Editing a minibinder against a thiamine-binding protein domain

The target is a thiamine-binding protein domain-containing protein from Bacillota.

Target sequence: MAVLQINVTPLGTEESSISSFVSEACKIARDKGLKFEVNPMSTVIEGHQSELFDVAQKMHEMPFQMGANRVITSITIDERTDKQTDMENMVEAVTQKLD

Starting binder sequence: SPEEESDERELARVERNIPRADRLIAETEGAYNEAKKNNAPDADDLEIQVVNLKTQRPMLQYVEKELREKLAAMQQ

Modelled complex:
């Protein structure tokens, strides 16, 4: 599991076109059943790495279909395979196995 | 229910973030207008930030509406 933070800034379009982008962007994550949190400056999405990149690509591409001529997208992905559950699982797994 | 409690917490978070988003828009637009007036080199970056904030703001409202409708349906 990973966490992706995305910030999509569509440029060169009317503000009324932004509402169409908003509804479609939220549907992209919702249709995949991904947990997401909208914040004032970005959106955070949880999921598997391949799903997160797929969603991010679709969110970046969408504004062009709605009349934008420039899209600036910032992405941060945080994924850990060595410790996300291992350090918690070293402490928590020892505790759970002592049941 | 745990789903209902989770949705209530998320709705409360979204409702707190809406006035924060509105305040950020007002502050960033003000900074952009001042930078533009002074021909400051950061005016273009501030304009991009304003557009980003104005894109995220309707997303907060969209999610707020969805959560309110979902919670109302669960309480019937």
């Amino acid at each position: 599991m990973a966490v992706l933070q995305i910030n999509v800034t569509p440029l060169g379009t009317e503000e009324s076109s932004i509402s169409s982008f908003v509804s479609e962007a939220c549907k992209i994550a919702r249709d995949k059943g991904l947990k997401f949190e909208v914040n004032p400056m970005s959106t955070v999405i949880e999921g598997h790495q391949s799903e997160l990149f797929d969603v991010a690509q679709k969110m970046h591409e969408m504004p062009f279909q709605m009349g934008a001529n420039r899209v600036i997208t910032s992405i941060t992905i945080d994924e850990r395979t060595d410790k996300q559950t291992d350090m918690e699982n070293m402490v928590e797994a020892v505790t759970q196995k002592l049941d | 229910s745990p789903e209902e409690e989770s949705d209530e917490r998320e709705l409360a978070r979204v409702e707190r973030n809406i006035p924060r988003a509105d305040r950020l828009i007002a502050e960033t637009e003000g900074a952009y207008n001042e930078a533009k007036k002074n021909n400051a080199p950061d005016a273009d970056d501030l304009e991009i930030q304003v557009v980003n904030l104005k894109t995220q703001r309707p997303m907060l409202q969209y999610v707020e509406k969805e959560l309110r409708e979902k919670l109302a349906a669960m309480q019937q």

All structures and outcomes here come from computed predictions of the interface, not from measurements.

The first variant carries Leu60→Tyr in the binder's second helix, and it is strongly disfavored by the calculation. In the template, meaning the best design so far, Leu60 rests against target Val38 and Asn39. With tyrosine, the binder cannot be placed reliably, which suggests that a large, rigid ring does not fit the space leucine fills. Leu60 stays.

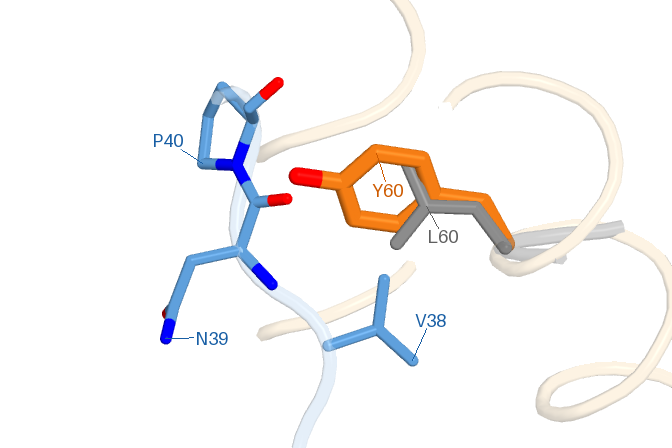
Leu60→Tyr, with the old side chain in gray, the new one in orange, and target Val38, Asn39 and Pro40 in blue. The close-ups each come from a single predicted structure, whose polar contacts are dashed; a bond that most other predictions lack is treated as absent in the text.

With Arg13→Asn, in the first helix, the modelled interface deteriorates. Arginine lies along target Glu37 and hydrogen bonds to Asn39 and the backbone of Val38, whereas asparagine bonds only to Glu37. Binder Asn17 gains a bond to target Asn39, and binder Val63 meets target Phe36, but these apparently cannot replace arginine's reach and positive charge. The edit is dropped.

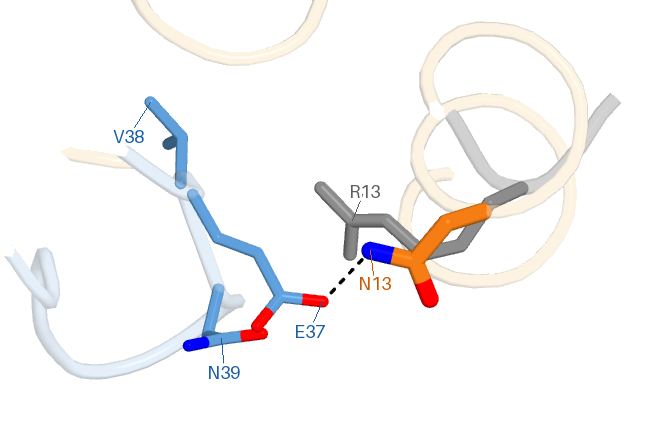
Arg13→Asn beside target Glu37, Val38 and Asn39.

Gln56→Glu, in the second helix, is expected to reduce affinity sharply. The glutamine nestles against the target's Pro40, Met41 and Ser42, hydrogen bonding to Thr43 and to the backbones of Asn39 and Ser42. Glutamate has nearly the same shape, yet no dependable complex emerges. Its side chain cannot donate hydrogen bonds, and its charge is probably costly to bury here. The template keeps Gln56.

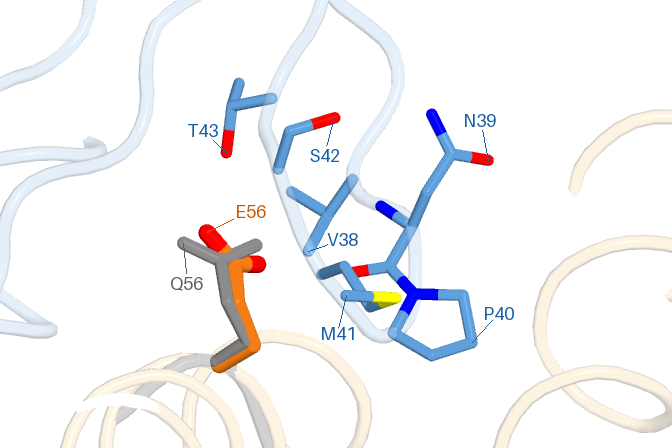
Gln56→Glu laid onto the template's pose, with target residues Val38 through Thr43.

Arg13→Phe is heavily disfavored, and the binder's placement becomes uncertain. Phenylalanine offers bulk but cannot reproduce arginine's hydrogen bonds to target Val38 and Asn39, or complement the charge of target Glu37. Taken with the asparagine result, this suggests that the position needs both length and hydrogen bond donors. Arginine is retained.

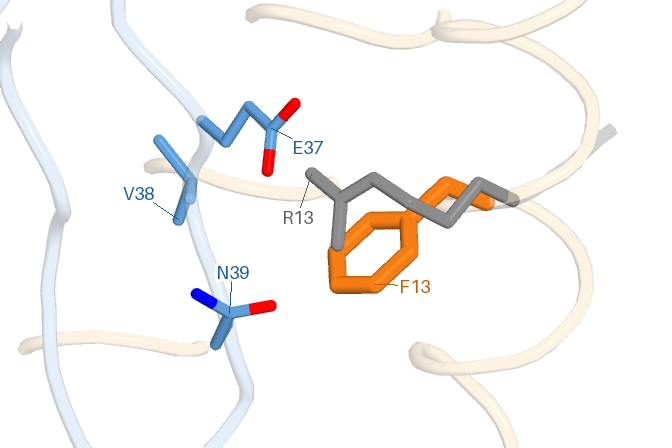
Arg13→Phe laid onto the template's pose, near target Glu37, Val38 and Asn39.

Glu10→Val, in the first helix, is disfavored by the calculation. Glu10 sits near target Glu37, so removing its negative charge might look helpful. Valine, however, makes no lasting contact, binder Arg13 loses its hydrogen bonds, and binder Asn52 loses its bond to the backbone of target Met41. Glu10 may help position Arg13, a helical turn away, and it remains in the template.

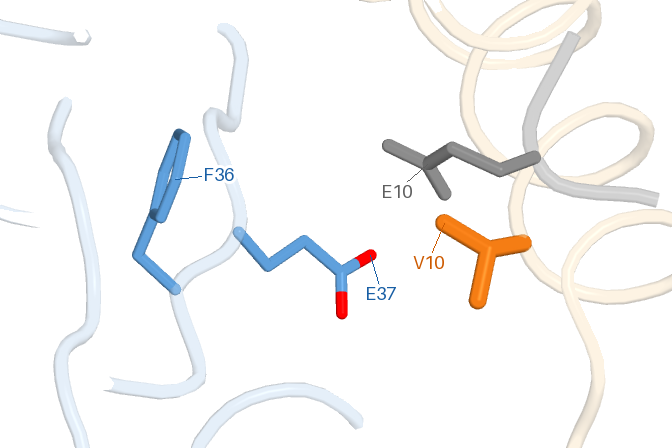
Glu10→Val with target Phe36 and Glu37.

After Glu10→Asp, the modelled interface deteriorates severely. Aspartate keeps the charge that lay near target Glu37, but the prediction settles on no trustworthy arrangement. Charge alone is evidently not enough. Glutamate is longer and better suited to a helix than either aspartate or valine, which could account for both results. The template is unchanged.

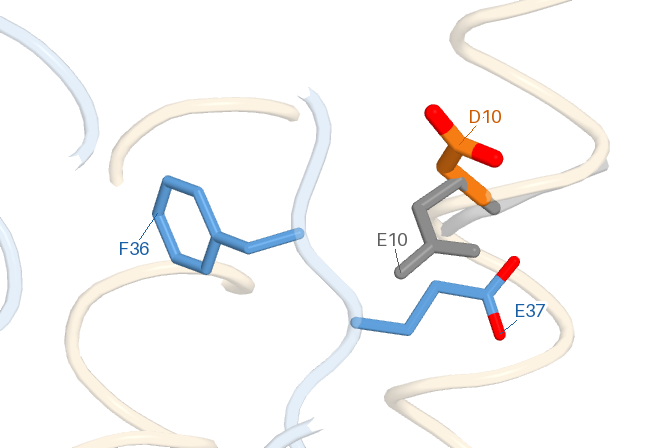
Glu10→Asp laid onto the template's pose, with target Phe36 and Glu37.

Met59→Tyr, in the second helix, is expected to reduce affinity greatly. Methionine covers a hydrophobic patch formed by target Val22 and Val38. The variant docks differently, with tyrosine against target Asn7, Ile72, Thr73 and Ser74 and hydrogen bonded to Asn7, Thr9 and Ile72. These contacts belong to a poorer arrangement, perhaps adopted because the ring cannot fit the original patch. Met59 is kept.

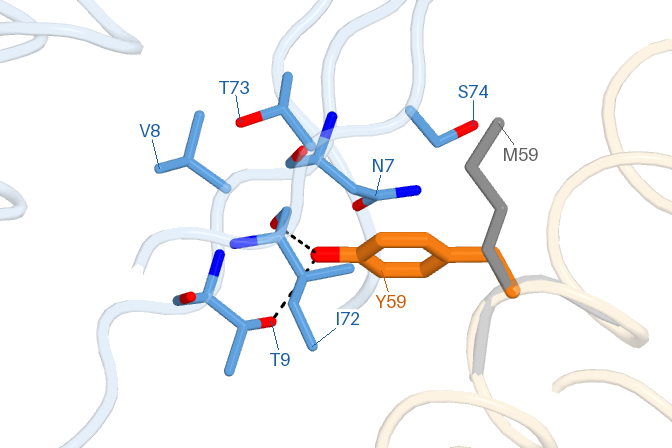
Met59→Tyr, with the old binder laid onto the new pose near target Asn7, Thr9, Ile72, Thr73 and Ser74.

The calculation disfavors Leu53→Val, also in the second helix. Both side chains only graze target Pro40 and Met41, so the contacts do not explain the loss. Valine branches close to the backbone and is generally less comfortable in a helix, which may contribute. Leucine stays.

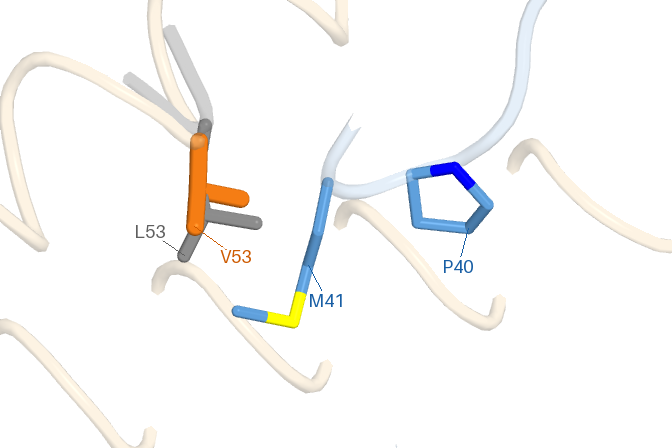
Leu53→Val next to target Pro40 and Met41.

With Asn17→Val, in the first helix, the modelled interface deteriorates markedly. Valine touches target Pro40 as asparagine does, but the binder shifts: its Leu53 settles on target Met41 while its Tyr62 leaves target Ser23. Keeping a local contact does not guarantee the same overall fit, and the branched, nonpolar side chain may alter how the helices sit. The edit is discarded.

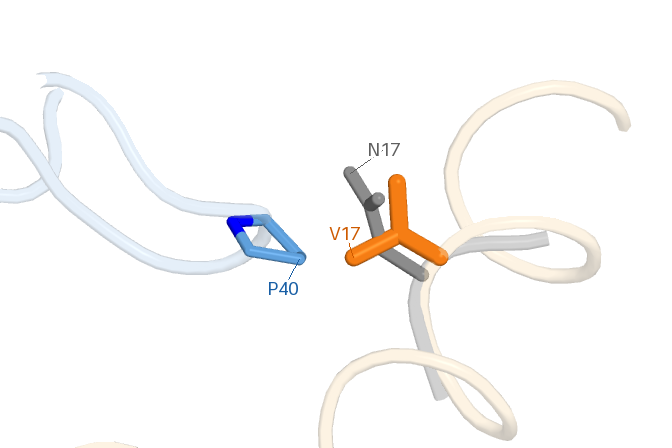
Asn17→Val by target Pro40, with the old binder laid onto the new pose.

Pro58→Leu, in the second helix, is favored by the calculation. Proline contacts target Val22, whereas leucine reaches target Ile18. Meanwhile binder Asn52 trades its hydrogen bond to the backbone of target Met41 for one to Thr9, and binder Leu60 loses touch with target Asn39. The gain plausibly comes from the new hydrophobic contact, from restoring the helical backbone hydrogen bond that proline cannot donate, or from both. This variant becomes the template.

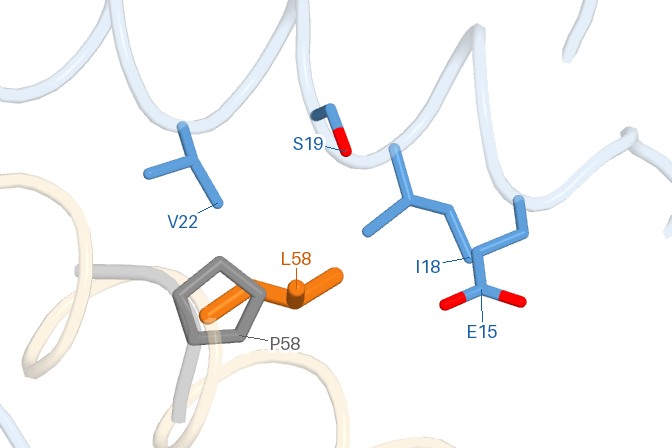
Pro58→Leu among target Glu15, Ile18, Ser19 and Val22.

Gln61→Arg, in the same helix, leaves predicted affinity essentially unchanged. Neither side chain engages the target consistently, so the added positive charge seems to have no partner. The template keeps Gln61.

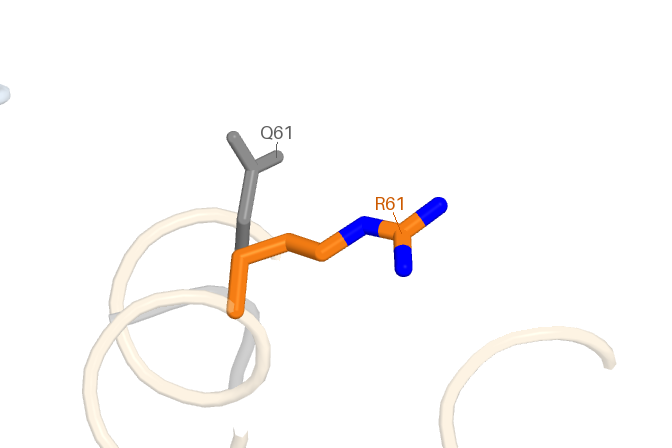
Gln61→Arg, with no target residue close enough to be drawn.

Met59→His is strongly disfavored. The methionine's contacts with target Val22 and Val38 give way to a different docking, in which histidine lies against target Asn7, Ile72, Thr73 and Ser74 and hydrogen bonds to Thr9 and Ser74. As with tyrosine, a rigid ring bearing polar atoms seems a poor substitute for a flexible, nonpolar chain on the valine patch. Methionine remains.

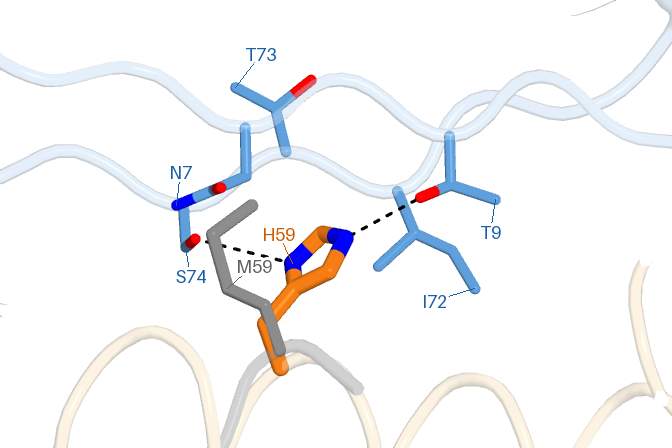
Met59→His, with the old binder laid onto the new pose near target Asn7, Thr9, Ile72, Thr73 and Ser74.

With Asn52→Gly, in the second helix, the modelled interface improves. In the template, asparagine presses on target Thr9 and hydrogen bonds to both Asn7 and Thr9, while glycine only brushes them. Lost contacts do not by themselves explain a gain. Removing the side chain may relieve crowding against this target strand, or spare the cost of stripping water from an amide. Gly52 joins Leu58 in the template.

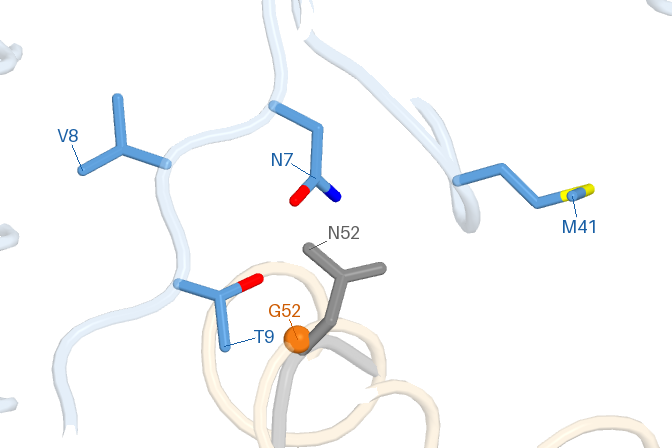
Asn52→Gly facing target Asn7, Val8, Thr9 and Met41.

The calculation is indifferent to Arg20→Tyr, in the first helix. Arginine hardly reaches target Pro40, whereas tyrosine rests on it, and binder Val63 picks up contact with target Val38. Aromatic rings often pair well with proline, but here the extra packing brings no clear benefit. The edit is not carried forward.

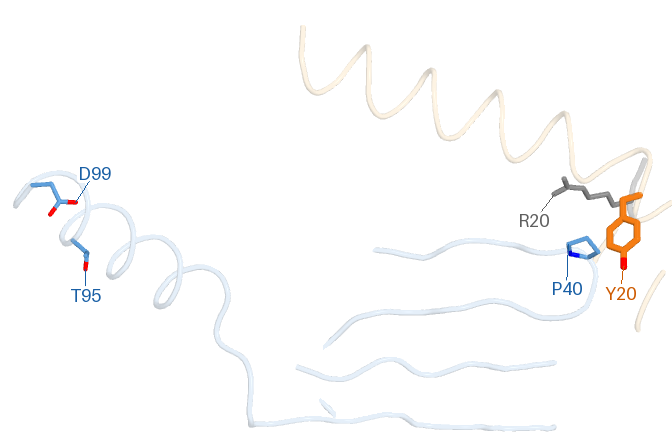
Arg20→Tyr with target Pro40, Thr95 and Asp99.

With Leu58→Arg, the modelled interface holds about level. Arginine preserves the contact with target Ile18 and adds packing and a salt bridge with target Glu15, although binder Thr55 loses contact with Ile18. The gains and losses may cancel, and exposed salt bridges often contribute little. The template retains Leu58.

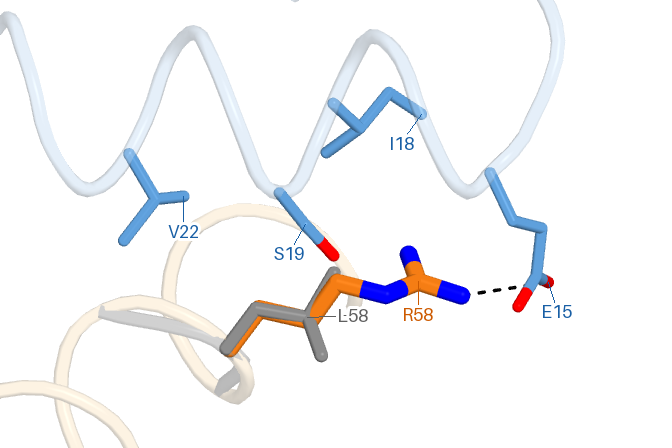
Leu58→Arg among target Glu15, Ile18, Ser19 and Val22.

Arg20→Val is expected to leave affinity much as it is. Valine, like tyrosine, makes fuller contact with target Pro40 than arginine does. Such different side chains faring alike suggests that this position contributes little to the interface. Arg20 stays.

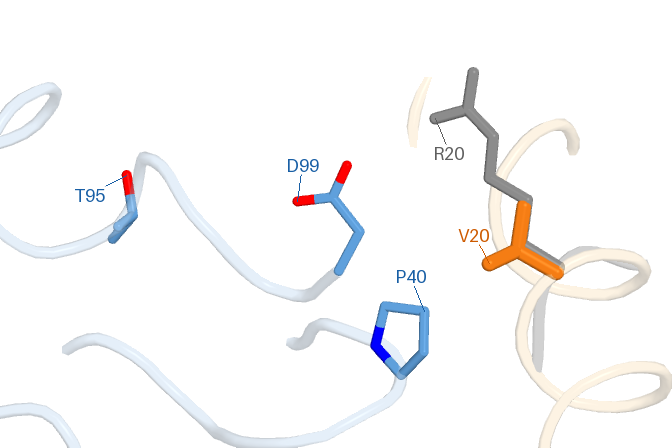
Arg20→Val with target Pro40, Thr95 and Asp99.

The best design overall combines Pro58→Leu and Asn52→Gly. The calculation favors it over the starting binder by a wide margin and predicts its interface with confidence.

Final binder sequence: SPEEESDERELARVERNIPRADRLIAETEGAYNEAKKNNAPDADDLEIQVVGLKTQRLMLQYVEKELREKLAAMQQ

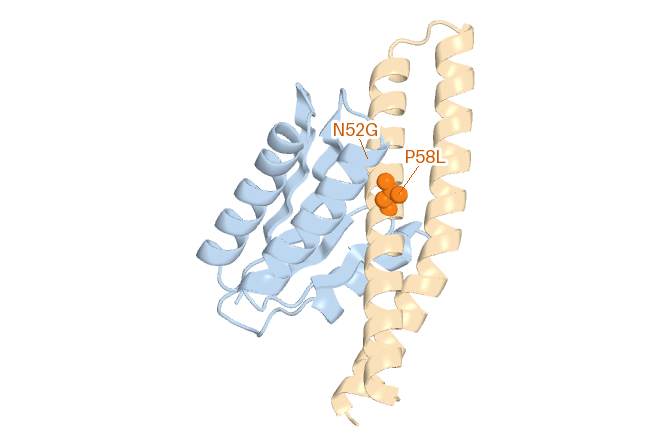
The final complex, with the target in pale blue, the binder in pale orange, and side chains that differ from the start as orange spheres.

The predictions favor a binder that grips the target's strand and loop from Glu37 to Thr43 with well-placed polar groups. That means a long hydrogen bond donor at binder Arg13 and a neutral amide at Gln56. They also favor keeping binder Asn17 against target Pro40, and binder Glu10 despite the like charge nearby.

Beside this polar region, the predictions favor nonaromatic hydrophobic side chains: binder Met59 on target Val22 and Val38, binder Leu60 on target Val38, and binder Leu53 on target Met41. Binder position 58 does best with a helix-friendly residue that reaches target Ile18, whether leucine or arginine, and position 52 does better with glycine than asparagine. Binder Ile48, Val51, Thr55 and Tyr62 add packing, and Glu66 forms a salt bridge with target Arg30, though no edit tests these.

By the same predictions, the things to avoid are rings at binder positions 13, 59 and 60, a negative charge at 56, shorter side chains at 10 and 13, and valine at 17 or 53. Positions 20 and 61 tolerate the edits tried without gaining from them. An added contact is not enough to improve the modelled interface, especially when the binder leaves its pose to make it.